Q: Which surface of the target does this binder cover? The target is a head-tail adaptor protein, and the binder is a 74-residue minibinder.

Target sequence: MNTRKMTERITFFSKTGKQNEDGETIEPISTDVYSCWAEVSGMTVRDFKTLSGLETGKDTKVFVIRYHPKPPFDNSMYIRFRGTDYKITEIHVDHADKEYISVKAITI

Starting binder sequence: MREIYRRIERKRSYSSADLRILERLMQEAERRRRRVEADPSLSDEERDRQIQELYDMYYDFYNLYERILRELAQ

A: It covers a patch of strands and loops that mixes aromatic and basic side chains. The target's strands supply Arg9, Tyr34, Trp37 and Arg66, and its loops add Met6 and the stretch from Tyr67 to Pro69. The binder lays its third helix across this patch. All structures and binding effects here are computed estimates that no experiment has checked.

Q: With the starting binder as the parent sequence, what comes of p.Asp56Gln together with p.Asn63Phe?

A: The pair is expected to reduce affinity. In the parent's third helix, Asp56 forms a salt bridge with target Arg9, while Asn63 hydrogen-bonds to the backbone of target Met6 and rests against Trp37. Glutamine lacks the charge and phenylalanine the amide, so either could be responsible. The variant cannot be placed reliably on the target, leaving its contacts unknown.

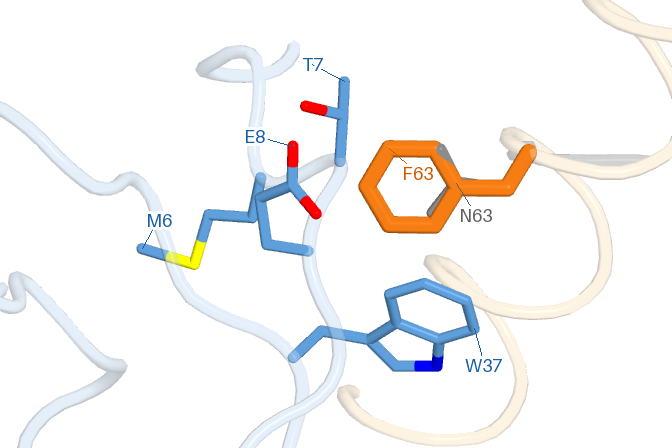
Binder p.Asn63Phe overlaid on the parent's pose, with the old side chain gray, the new one orange, and target Met6, Thr7, Glu8 and Trp37 blue. Each close-up shows one of several predicted models, with close polar atoms joined by dashes; the description keeps to bonds found in a majority of the models.

Q: What about p.Asp56Val alone?

A: This too is expected to reduce affinity. Its binding geometry is uncertain, but valine cannot replace the salt bridge to target Arg9. The missing charge is a plausible cause, perhaps compounded by valine's poor fit in helices.

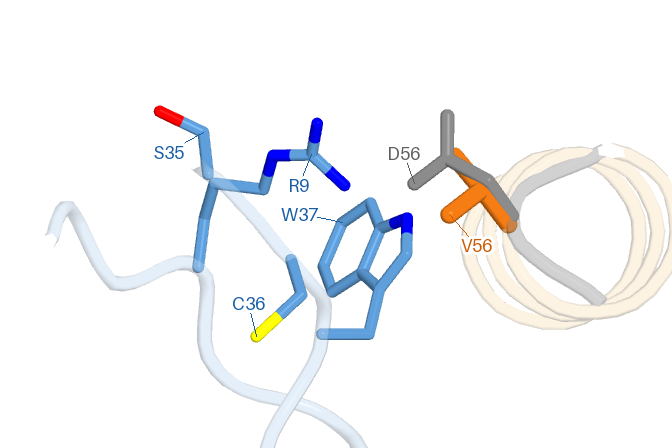
Binder p.Asp56Val overlaid on the parent's pose, beside target Arg9, Ser35, Cys36 and Trp37.

Q: How does p.Gln52Leu fare, one turn earlier in the helix?

A: It is expected to enhance affinity greatly, and this variant becomes the parent sequence. Gln52 lies against target His68 and hydrogen-bonds to Tyr34, His68 and the Tyr67 backbone. Leucine gives up those bonds and nestles against target Arg66 and His68. A likely reading is that its shape suits the arginine's hydrocarbon stem and the histidine ring, without the cost of stripping water from an amide.

Shifts elsewhere may contribute. Binder Asp48 gains a salt bridge with target Lys98, and binder Tyr59 a hydrogen bond to the backbone of target Arg4, while binder Tyr55 loses its hydrogen bond to target Arg66.

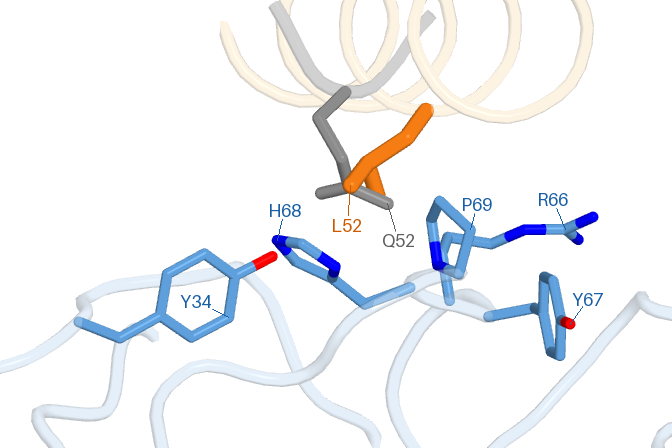
Binder p.Gln52Leu among target Tyr34, Arg66, Tyr67, His68 and Pro69.

Q: And p.Asn63Leu on that new parent?

A: A large reduction in affinity is expected, and no dependable bound arrangement emerges. Leucine is close to asparagine in size, but its side chain cannot hydrogen-bond to the backbone of target Met6. That suggests the position needs more than a shape to set against target Trp37.

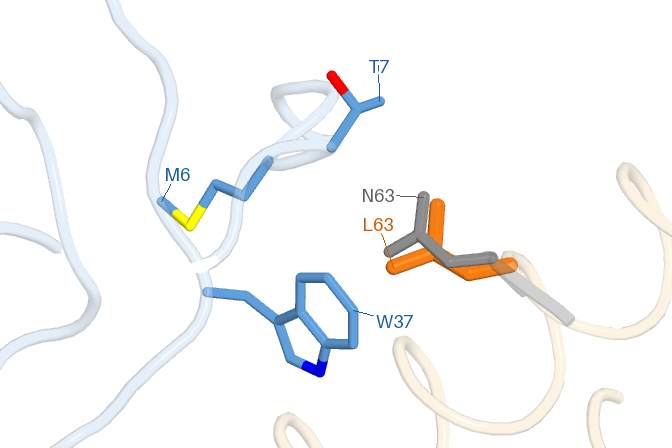
Binder p.Asn63Leu with target Met6, Thr7 and Trp37.

Q: What happens when p.Arg12Glu is combined with p.Asn63Tyr?

A: Affinity is expected to fall sharply. Binder Arg12 sits in a loop with no lasting target contact, whereas tyrosine puts a bulky ring in place of the amide that binds the backbone of target Met6. Position 63 is the likelier cause, but the variant's placement is unresolved and the charge reversal could also matter.

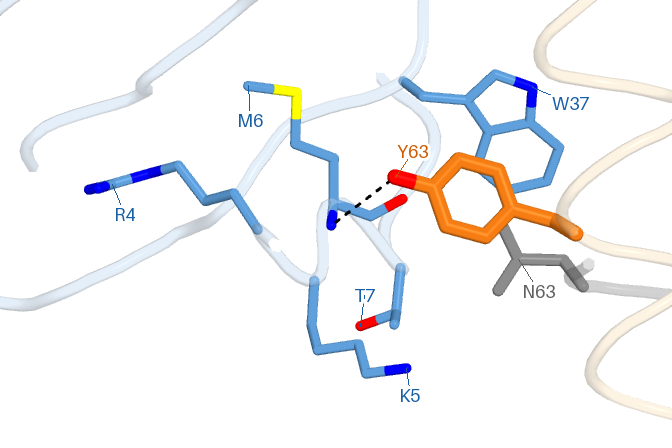
Binder p.Asn63Tyr near target Arg4, Lys5, Met6, Thr7 and Trp37.

Q: What do p.Asp44Glu and p.Tyr55Trp do together?

A: They are expected to enhance affinity, and both are carried into the parent sequence. Early in the third helix, Asp44 only grazes target Lys98, whereas glutamate, one carbon longer, forms a salt bridge with it. Tyr55 leans on target Arg66, and the broader tryptophan ring meets both Arg66 and Thr3, although binder Leu52 loses its own contact with Arg66. Longer reach and more aromatic surface could each help, and neither substitution can take the credit alone.

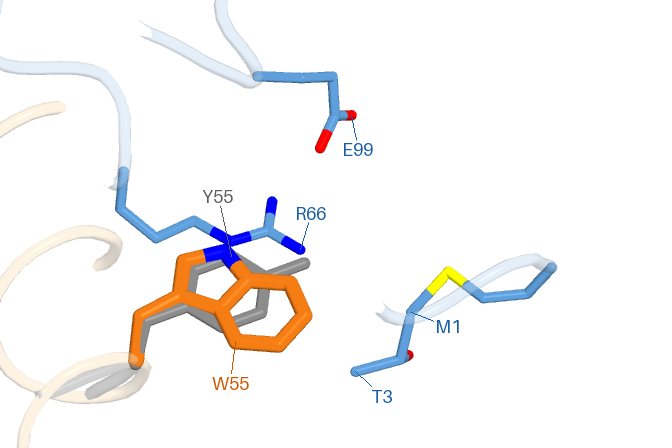
Binder p.Tyr55Trp with target Met1, Thr3, Arg66 and Glu99.

Q: What is the outcome for p.Asn63Arg?

A: It is expected to reduce affinity severely. In this parent, Asn63 touches target Thr7 and Trp37 and bonds to the Met6 backbone. Arginine still touches both but moves the hydrogen bond to the Thr7 backbone, and binder Tyr59 gains one to target Arg66. Apparently these bonds do not make up for a short amide seated at Met6, perhaps because arginine also brings flexibility and positive charge to a basic surface.

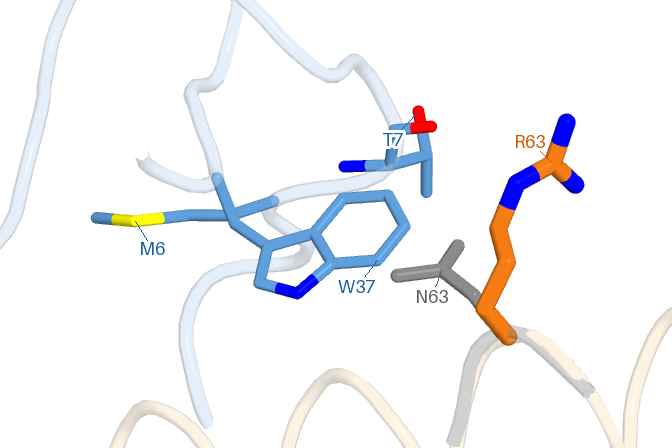
Binder p.Asn63Arg beside target Met6, Thr7 and Trp37.

Q: How about p.Asp48Met with p.Tyr59Ile?

A: The expected result is a steep loss of affinity. In the parent, Asp48 contacts target Pro69 and pairs with Lys98, while Tyr59 lies against target Met6 and Trp37 and bonds to the Arg4 backbone. The new side chains can make neither the salt bridge nor the hydrogen bond. With two changes and no trustworthy model of the complex, the cause stays open.

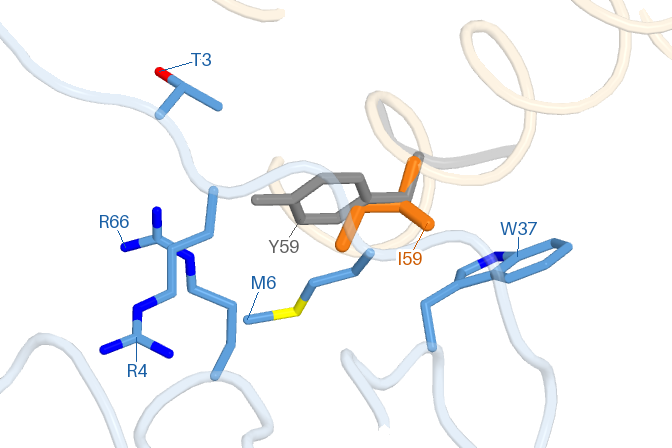
Binder p.Tyr59Ile overlaid on the parent's pose, with target Thr3, Arg4, Met6, Trp37 and Arg66.

Q: And p.Tyr59Gly by itself?

A: Affinity is expected to stay about the same, and the parent keeps its tyrosine. Glycine loses the contacts with target Arg4 and Met6 and only brushes Trp37, so the contacts do not explain this tolerance. It does suggest that the previous variant suffers from the change at Asp48, or from isoleucine itself, more than from losing the ring.

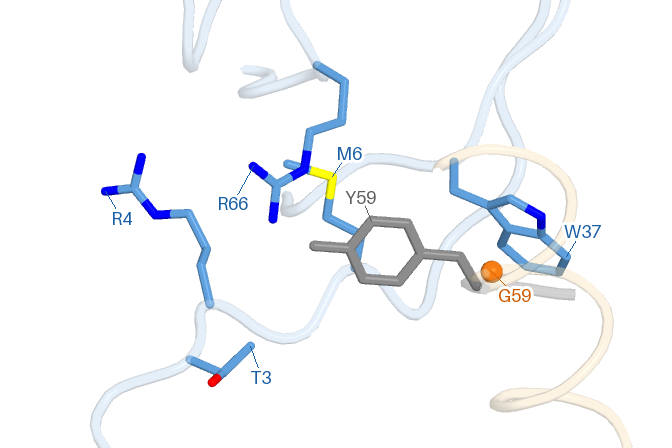
Binder p.Tyr59Gly with target Thr3, Arg4, Met6, Trp37 and Arg66.

Q: What does p.Leu69Ala do?

A: It leaves expected affinity essentially unchanged and is not carried forward. The position is near the end of the binder's third helix, where neither leucine nor alanine makes consistent contact with the target, which probably explains the indifference.

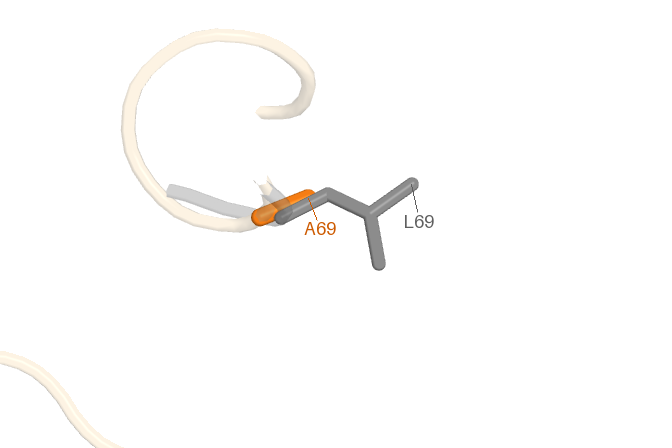
Binder p.Leu69Ala, with no target residue close enough to be drawn.

Q: Where does p.Tyr62Leu lead?

A: It is expected to reduce affinity. Binder Tyr62 rests against Lys5 in a target loop, and leucine holds no steady contact there. The ring presumably offers the lysine's long side chain a surface that the shorter leucine cannot.

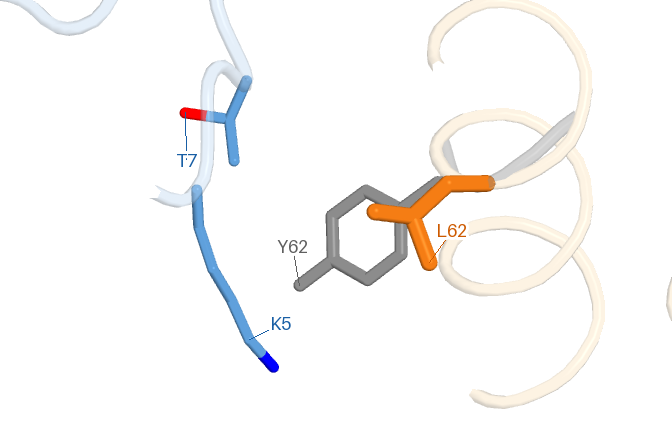
Binder p.Tyr62Leu near target Lys5 and Thr7.

Q: What is predicted for p.Leu52Phe?

A: Affinity is expected to drop greatly. Phenylalanine keeps leucine's contact with target His68 and adds Tyr34. Binder Glu45 also gains contact with target Lys70, and binder Asp48 with target Tyr67 and Lys98. These gains do not account for the result. One possibility is that the rigid ring fits awkwardly despite touching more of the target.

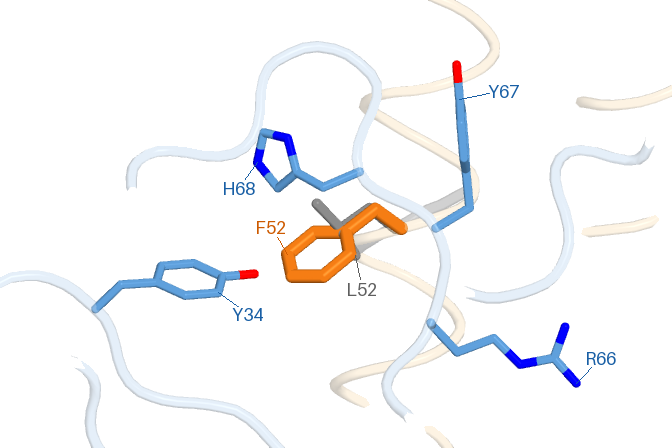
Binder p.Leu52Phe among target Tyr34, Arg66, Tyr67 and His68.

Q: And for p.Asp60Met?

A: Reduced affinity is expected. Binder Asp60 hydrogen-bonds to target Trp37, whereas methionine hardly reaches that residue. A carboxylate is a good partner for the indole NH, so the variant seems to surrender a useful polar contact for little packing in return.

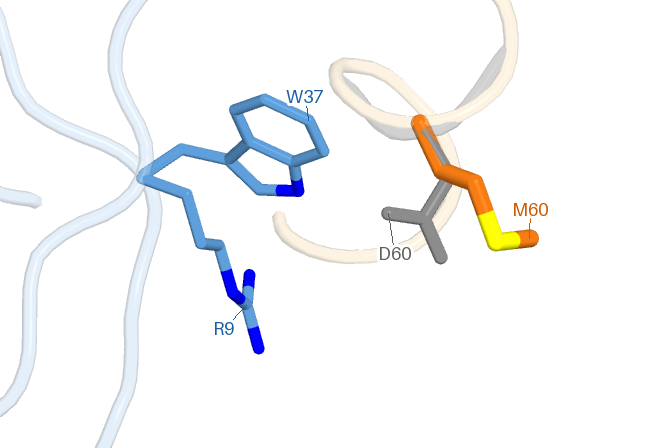
Binder p.Asp60Met beside target Arg9 and Trp37.

Q: How does p.Arg49Leu compare with the parent?

A: It is expected to enhance affinity, and it joins the parent sequence. Arg49, in the third helix, has no stable partner on the target, but leucine settles against target Pro69. Nearby, binder Glu45, Asp48 and Leu52 gain packing against target Lys70, Lys98 and Arg66, respectively. Leucine plausibly suits the nonpolar proline ring, and removing a positive charge near the target's lysines may help too.

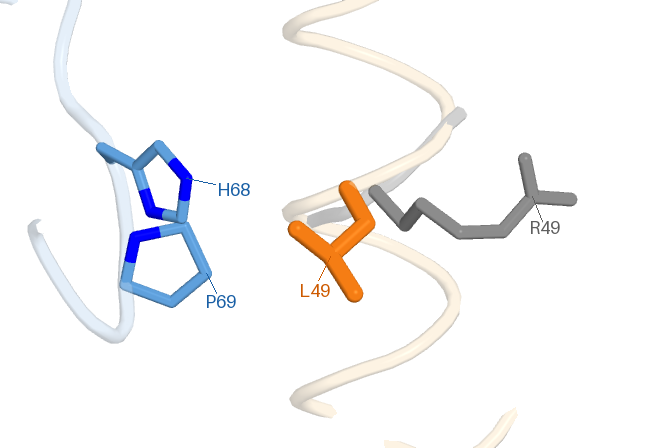
Binder p.Arg49Leu with target His68 and Pro69.

Q: What follows from p.Asp48Asn plus p.Leu52Pro?

A: Together they are expected to reduce affinity sharply. Asn48 keeps aspartate's contact with target Pro69 but loses Tyr67 and Lys98, including the salt bridge. Pro52 retains target His68 but loses Arg66. Binder Glu45 also loses its packing and salt bridge with target Lys70, and binder Leu49 leaves target Pro69, though binder Tyr59 gains a hydrogen bond to target Arg66. The missing charge, a helix distorted by proline, or both could loosen this end of the interface.

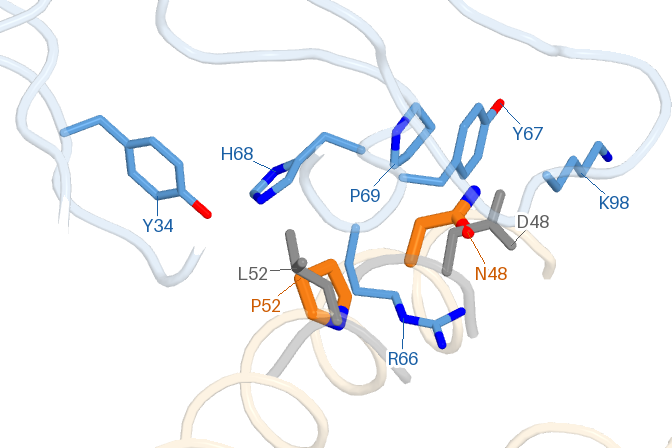
Binder p.Asp48Asn and p.Leu52Pro with target Tyr34, Arg66, Tyr67, His68, Pro69 and Lys98.

Q: What about p.Asp48Glu plus p.Leu52Glu?

A: This variant is expected to reduce affinity greatly. Glu48 preserves the salt bridge to target Lys98 and the packing with Lys98 and Pro69, but loses Tyr67. Glu52 stays against target His68 and trades Arg66 for a hydrogen bond to Tyr34, while binder Tyr59 picks up contact with target Arg66. Partly burying a charge in leucine's place may be costly, although the longer side chain at 48 could share the blame.

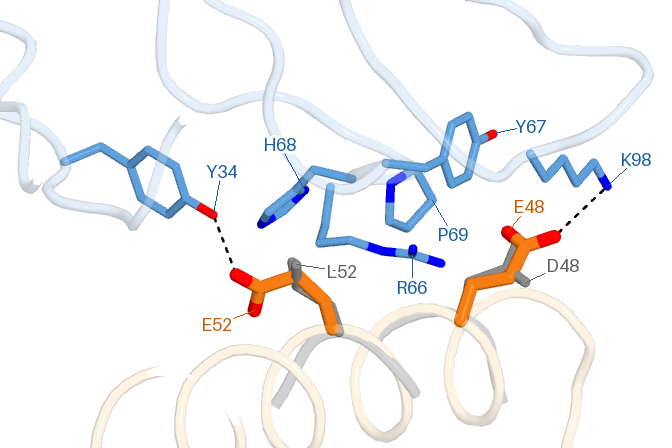
Binder p.Asp48Glu and p.Leu52Glu with target Tyr34, Arg66, Tyr67, His68, Pro69 and Lys98.

Q: Which design comes out best overall?

A: The one carrying p.Asp44Glu, p.Arg49Leu, p.Gln52Leu and p.Tyr55Trp. Its interface is modelled with confidence, and its expected affinity is far above that of the starting binder.

Final binder sequence: MREIYRRIERKRSYSSADLRILERLMQEAERRRRRVEADPSLSEEERDLQILELWDMYYDFYNLYERILRELAQ

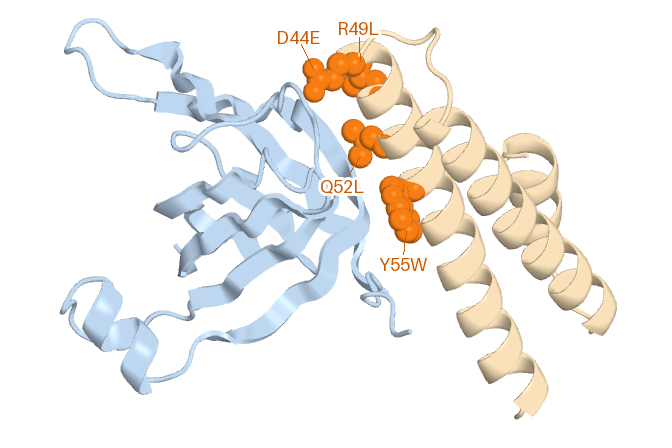
The final complex, with the target pale blue, the binder pale orange, and side chains that differ from the start as orange spheres.

Q: So what does this target want from a binder?

A: The predictions favor a helix that meets the target's basic residues with acids: binder Glu44 and Asp48 at target Lys98, Glu45 at target Lys70, and Asp56 at target Arg9. They favor leucine at binder positions 49 and 52, the first against target Pro69 and the second against Arg66 and His68. Aromatic rings suit position 62, beside target Lys5, and position 55, beside target Arg66, although Trp55's benefit is seen only together with Glu44.

Around target Trp37, they favor short polar side chains, with binder Asp60 bonding to that residue and Asn63 to the backbone of target Met6. Binder position 59 tolerates glycine and position 69 alanine. The predictions argue against replacing Asn63, Asp56 or Asp60, or putting leucine at 62 or phenylalanine at 52. On the weaker evidence of paired substitutions, they also disfavor changing Asp48 or placing proline or glutamate at 52.